# Side-chain swaps in a minibinder against a bacterial plasmid stabilization protein

The target, a plasmid stabilization system protein: MERNEKVYQVIIASDANERMYDHFEFLARVSVNAANMLLDGLLKDIRNLRTDPFRYPVYNRPYLPVGKYHYILLNKRYRIVYQIIGNQVFVDDIQDCRQDDDKSILNK

The starting 64-residue minibinder: HKKDKNGKAYSIDLSTLEKIVLLALAGKFDEAFAVIERIREKISPELLEQLEAPVELVKEMAAQ

Co-folded model of the target and the binder:
Amino acid sequence: MERNEKVYQVIIASDANERMYDHFEFLARVSVNAANMLLDGLLKDIRNLRTDPFRYPVYNRPYLPVGKYHYILLNKRYRIVYQIIGNQVFVDDIQDCRQDDDKSILNK
Amino acid sequence: HKKDKNGKAYSIDLSTLEKIVLLALAGKFDEAFAVIERIREKISPELLEQLEAPVELVKEMAAQ
Repeated sequence: MERNEKVYQVIIASDANERMYDHFEFLARVSVNAANMLLDGLLKDIRNLRTDPFRYPVYNRPYLPVGKYHYILLNKRYRIVYQIIGNQVFVDDIQDCRQDDDKSILNK
Repeated sequence: HKKDKNGKAYSIDLSTLEKIVLLALAGKFDEAFAVIERIREKISPELLEQLEAPVELVKEMAAQ
């Protein structure tokens, strides 16, 4: 008897999608190959949220409810911020850690 | 997740987004646009533009 593993439906909010492409466009001005690799890496990390999404650290900020959000850090620079609601994972922001702490779309 | 005044979604599932992006990165731009067209009626105009504009950008970059 094989073990059932819970699989989450991953959903990307429009604002997070826009931010992802903003990061892509910015990096593409320097290197198209680096920009393509970033987009591929972000999608691979987001795909990992289909299973065991609670394994990643809690994302805490003063403007957010405690314990509501989690994050994945990509390349020590890009932060994928998401929440888990039932069987769904919602990716709500994709941040550049060097520039985005004061400009988070979640701080609205 | 939020919907616009016409009931259109401001979010996209990962499977669909992956398909669009990977097709565009593989240079299969007509196929990427076809995927977007299949969901056009279910998504907000803002999300539609956010999906189409990057595919156009990658297509234009590849033509360089």

The site combined a strand with a helical surface. Binder residues 10, 12 and 14 formed backbone hydrogen bonds with target Ser14, Ile12 and Val10. The binder's first helix lay against target Leu39, Leu43 and Arg47, and its third against Tyr21 and Phe24.

All structures and binding changes came from computational prediction, and none was measured. Each mutant was built on, and compared with, the best design so far, called the baseline.

## Tyrosine 10 to glutamine

Swapping tyrosine 10 to glutamine gave a mutant that outperformed the start in silico and became the baseline. This loop residue kept its backbone pairing with target Ser14 and added a second hydrogen bond to it. Both used the binder's backbone, so glutamine may have helped indirectly, by letting the loop settle.

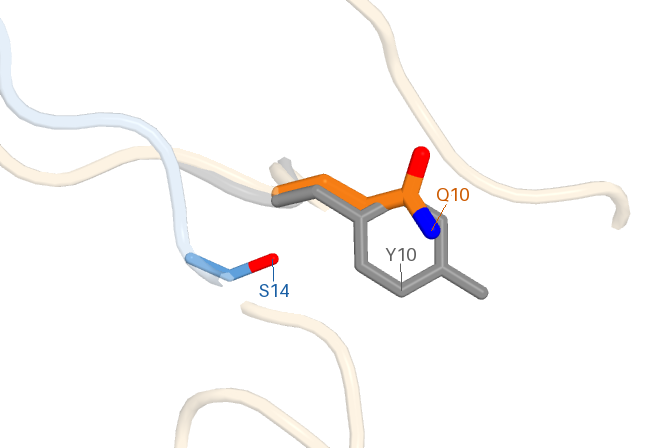
Tyrosine 10 (gray) to glutamine (orange), with target Ser14 (blue). Here and below, any dashes link polar atoms that lie close in one sampled model; a bond that most other predictions lack is treated as absent in the text.

## Leucine 17 to isoleucine

Leucine 17 to isoleucine underperformed badly in silico. From the first helix, leucine had reached target Ile12 and Leu43, whereas isoleucine reached only Ile12. Binder Leu14 also lost its contact with target Ile12, although binder Asp13 gained a hydrogen bond to target Gln9. Branching nearer the backbone probably fitted this hydrophobic patch poorly.

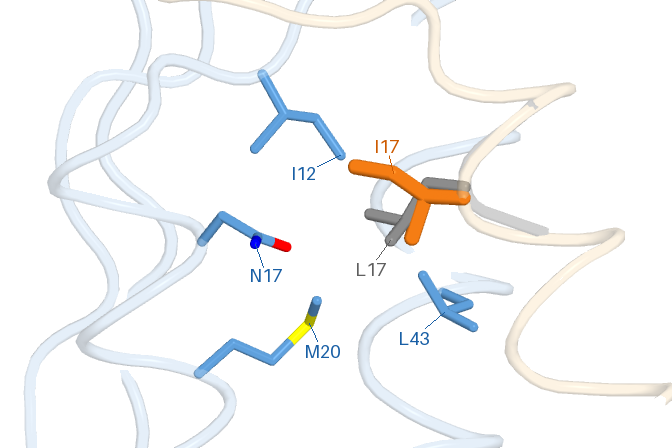
Leucine 17 to isoleucine, with target Ile12, Asn17, Met20 and Leu43.

## Valine 58 to leucine

With valine 58 changed to leucine, the mutant roughly matched the baseline and was not kept. Either side chain rested against target Phe24 from the third helix. Around target Ser14, binder Gln50 traded packing for a hydrogen bond, and binder Gln10 lost its extra one.

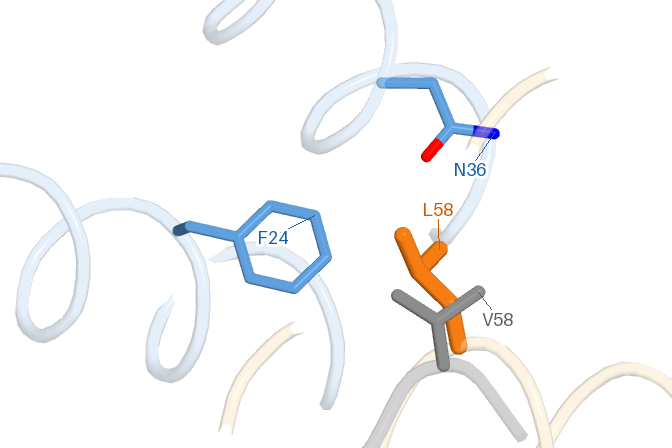
Valine 58 to leucine, with target Phe24 and Asn36.

## Isoleucine 12 to lysine and leucine 17 to tryptophan

Together, isoleucine 12 to lysine and leucine 17 to tryptophan underperformed by a wide margin. Binder Ile12 had paired with the target strand while Leu17 touched target Ile12 and Leu43, but the mutant could not be placed reliably. The new charge, the added bulk or both may have been responsible.

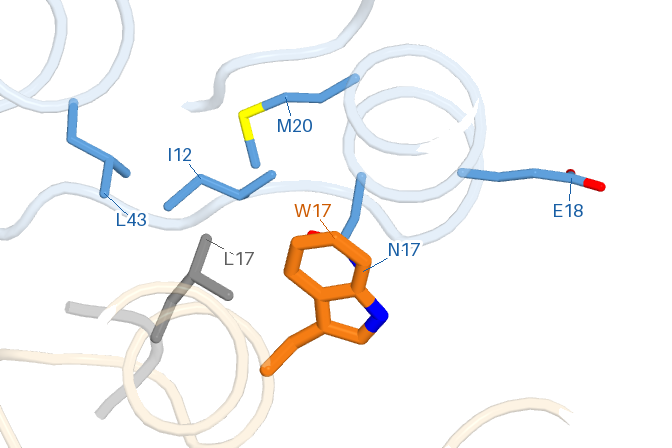
Leucine 17 to tryptophan, overlaid on the earlier pose, with target Ile12, Met20 and Leu43.

## Leucine 14 to histidine

The leucine 14 to histidine mutant greatly underperformed in silico. Leucine, in the first helix, had bonded to the backbone of target Val10 and nestled among Val10, Ile12, Ile46 and Arg47. Histidine left the binding arrangement uncertain, suggesting that a polar ring suited this largely greasy pocket poorly.

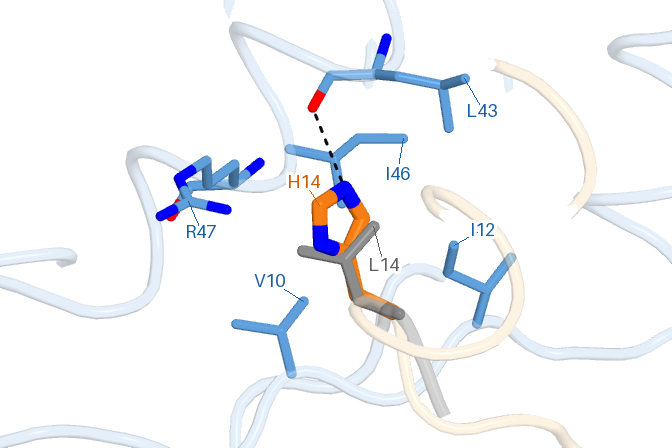
Leucine 14 to histidine, with target Val10, Ile12, Ile46 and Arg47.

## Leucine 51 to phenylalanine and leucine 57 to glycine

Combining leucine 51 to phenylalanine with leucine 57 to glycine made the binder underperform severely. Position 51 only grazed the target before and after, while glycine gave up Leu57's packing against target Tyr21, Phe24 and Glu25. New contacts elsewhere, including a salt bridge from binder Glu18 to target Arg50, did not compensate. Glycine, which also tends to loosen helices, was the likelier cause, though neither swap was tested alone.

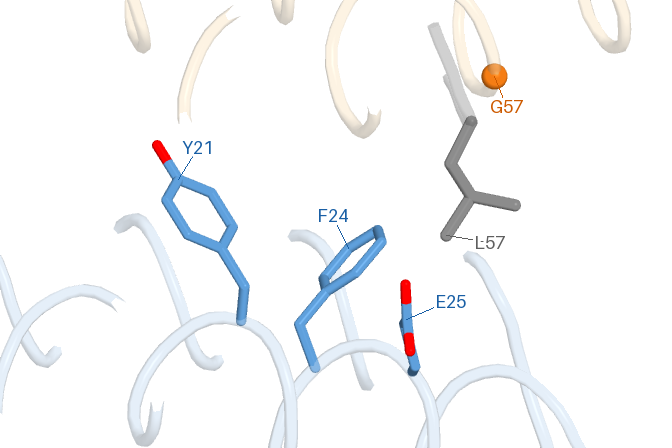
Leucine 57 to glycine, with target Tyr21, Phe24 and Glu25.

## Histidine 1 to methionine and alanine 53 to phenylalanine

Histidine 1 to methionine plus alanine 53 to phenylalanine heavily underperformed the baseline. The terminal His1 had leaned on target Phe90, and Ala53, in the third helix, on target Tyr21. No dependable complex emerged for the mutant. A large ring may have crowded Tyr21, but the two effects could not be separated.

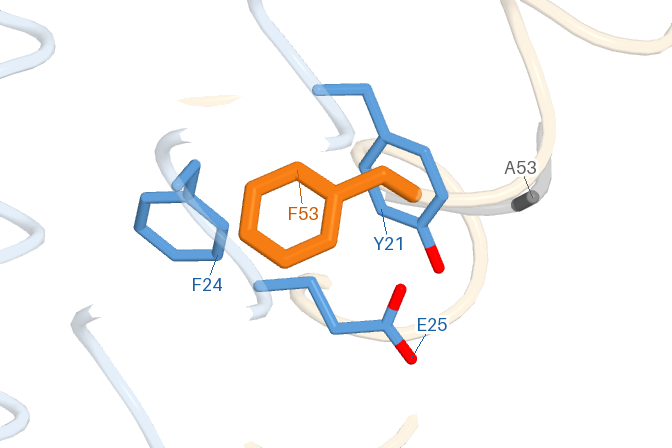
Alanine 53 to phenylalanine, overlaid on the earlier pose, with target Tyr21, Phe24 and Glu25.

## Glutamate 18 to alanine

In silico, glutamate 18 to alanine underperformed sharply. Glutamate had formed a salt bridge from the first helix to target Arg47, which alanine could not supply, and the binder's placement became unreliable. The charge pair probably helped anchor that helix.

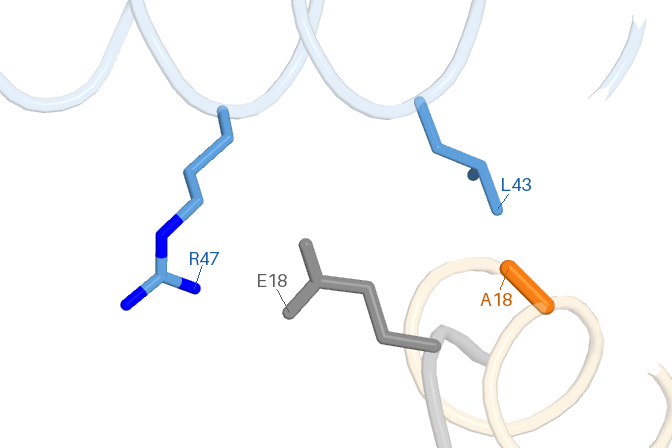
Glutamate 18 to alanine, overlaid on the earlier pose, with target Leu43 and Arg47.

## Glutamine 50 to methionine

Glutamine 50 to methionine underperformed the baseline. From the third helix, glutamine had hydrogen-bonded to the backbone of target Ser14 and packed against Ser14 and Glu18. Methionine kept the Glu18 contact and bonded through its own backbone to target Asn17, but let go of Ser14. Binder Gln10 also lost its extra hydrogen bond.

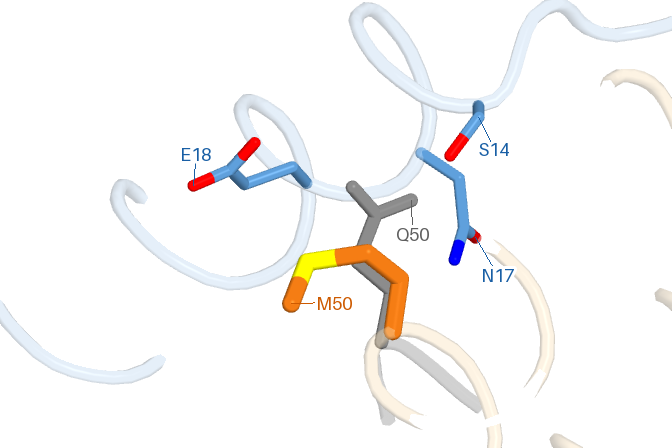
Glutamine 50 to methionine, with target Ser14, Asn17 and Glu18.

## Glutamine 50 to isoleucine

Changing glutamine 50 to isoleucine left performance about level, and the baseline stayed. The same hydrogen bonds disappeared as with methionine, yet isoleucine lay against target Ser14, Asn17 and Glu18. Staying in contact with Ser14 may therefore have mattered more than bonding to it.

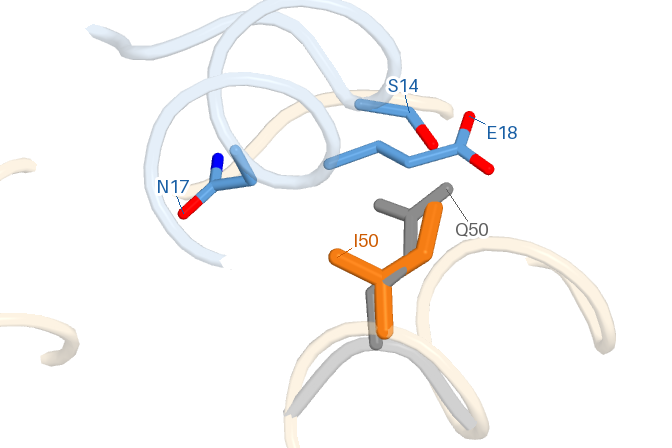
Glutamine 50 to isoleucine, with target Ser14, Asn17 and Glu18.

## Aspartate 13 to serine

Aspartate 13 to serine performed on a par with the baseline and was set aside. On the binder's strand, aspartate had only brushed target residues 9 to 12, and serine only brushed Val10 and Ile11, so there was apparently little to lose.

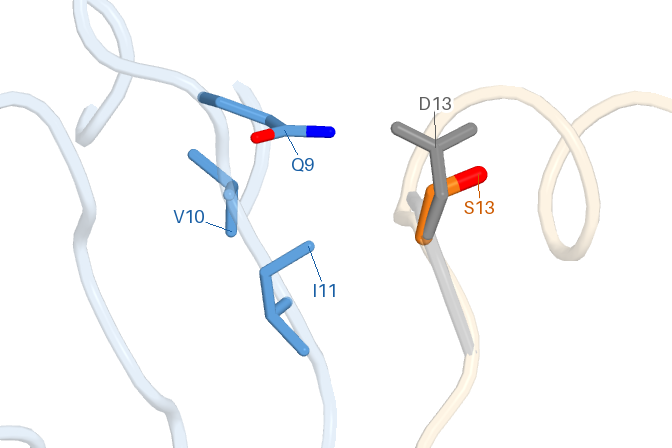
Aspartate 13 to serine, with target Gln9, Val10 and Ile11.

## Lysine 2 to tyrosine

Lysine 2 to tyrosine far outperformed the baseline in silico and was carried forward. Lysine, in the opening loop, had made no lasting contact. Tyrosine lay against target Ala13, Phe90 and Asp92 and hydrogen-bonded to Gln83 and Asp92. Its hydroxyl-tipped ring seemed well matched to this partly hydrophobic, partly polar patch. Binder His1 released target Phe90, while binder Asp13 gained a hydrogen bond to target Gln9.

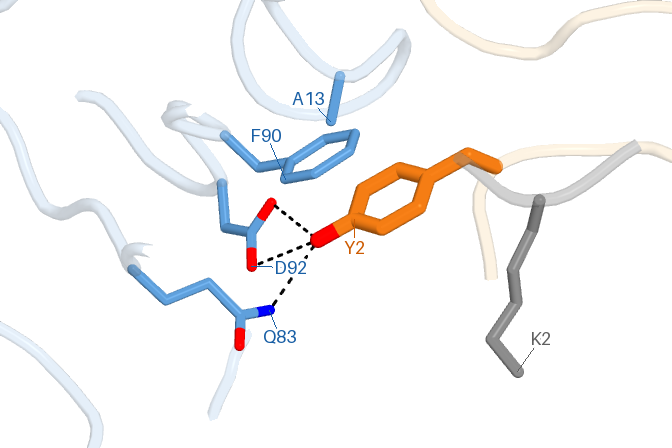
Lysine 2 to tyrosine, with target Ala13, Gln83, Phe90 and Asp92.

## Valine 58 to leucine, revisited

On the new baseline, valine 58 to leucine again made little difference, and valine stayed. The larger side chain met the same target Phe24 and found no new partner.

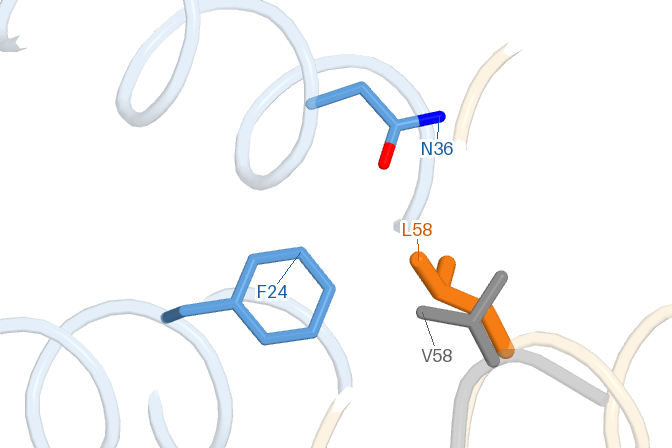
Valine 58 to leucine, with target Phe24 and Asn36.

## Aspartate 13 to leucine

The aspartate 13 to leucine mutant underperformed drastically. The hydrogen bond to target Gln9 vanished, leucine found no stable partner, and the binder sat differently. Since serine had been tolerated, albeit on the earlier baseline, this position may have preferred a small polar residue.

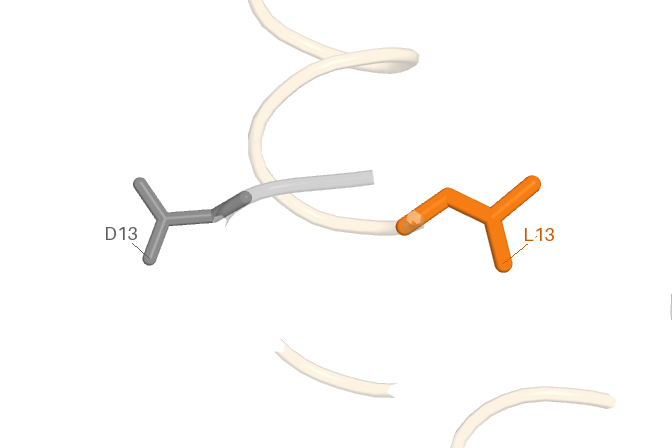
Aspartate 13 to leucine, with the old binder overlaid on the new pose.

## Leucine 25 to lysine and proline 54 to leucine

A mutant pairing leucine 25 to lysine with proline 54 to leucine outperformed the baseline in silico and replaced it. In the first helix, lysine kept the contact with target Asn36 and added a salt bridge to Asp40. In the third, leucine covered target Phe24 as well as Tyr21, and removing proline may have steadied the helix. Binder Ala53 and Met61 gained contacts with target Tyr21 and Phe24, respectively, while binder Gln50 traded packing on target Ser14 for a hydrogen bond to Asn17. Neither swap could be credited alone.

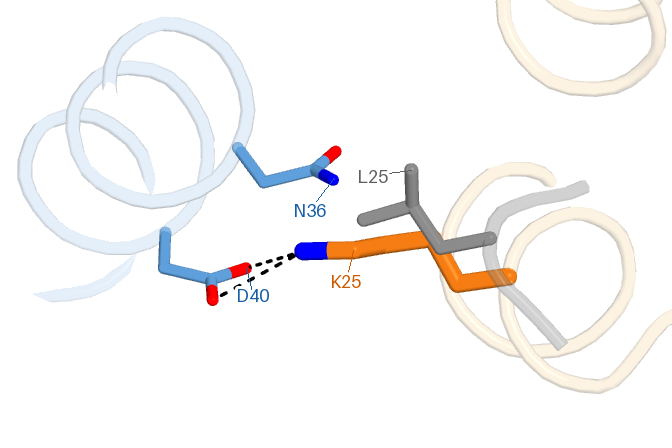
Leucine 25 to lysine, with target Asn36 and Asp40.

## Valine 21 to tyrosine

Valine 21 to tyrosine came out about even and was not adopted. This first-helix position stayed against target Leu39 and Leu43 and gained a hydrogen bond to Asp40. Binder Leu17 lost touch with target Leu43, perhaps cancelling the gain.

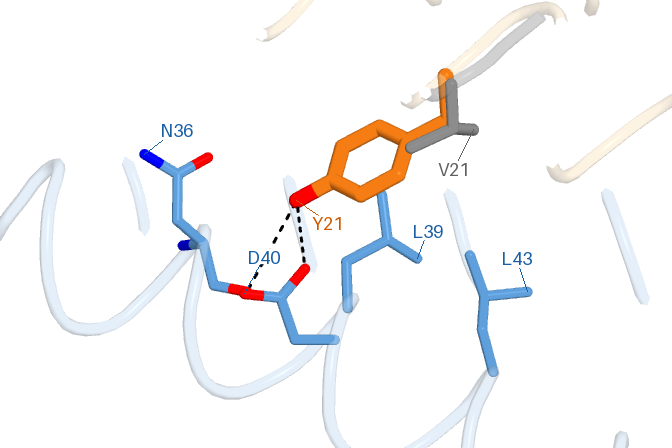
Valine 21 to tyrosine, with target Leu39, Asp40 and Leu43.

## The final design and the target's preferences

The best design overall: HYKDKNGKAQSIDLSTLEKIVLLAKAGKFDEAFAVIERIREKISPELLEQLEALVELVKEMAAQ

It carried Tyr2, Gln10, Lys25 and Leu54, and far outperformed the start in silico, with a confidently predicted interface.

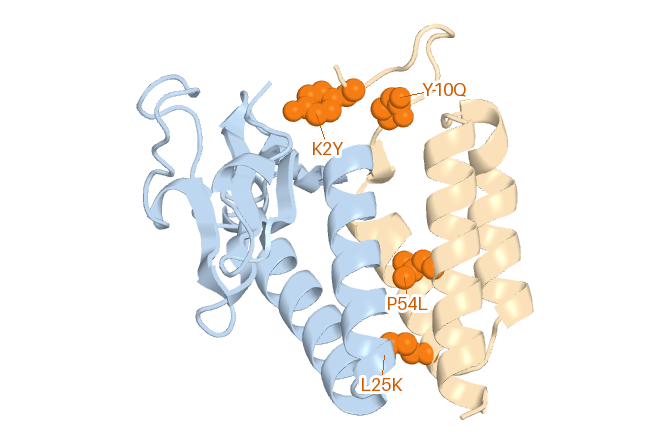
The final complex, with the target pale blue, the binder pale orange and side chains differing from the start as orange spheres.

The predictions favored backbone pairing through binder positions 10, 12 and 14, with glutamine at 10 and a small polar residue at 13. They favored tyrosine at 2 for the patch around target Phe90 and Asp92, and leucines at 14 and 17 for the hydrophobic surface around target Ile12 and Leu43. The preferred design set binder Glu18 opposite target Arg47 and binder Lys25 opposite target Asp40, and covered target Tyr21 and Phe24 with leucines at 54 and 57, though Lys25 and Leu54 were only tested together.

Binder positions 21 and 58 tolerated larger residues without benefit. The predictions disfavored leucine at 13, histidine at 14, isoleucine at 17, alanine at 18 and methionine at 50. Paired swaps argued more tentatively against charge at 12, bulky rings at 17 or 53, and glycine at 57.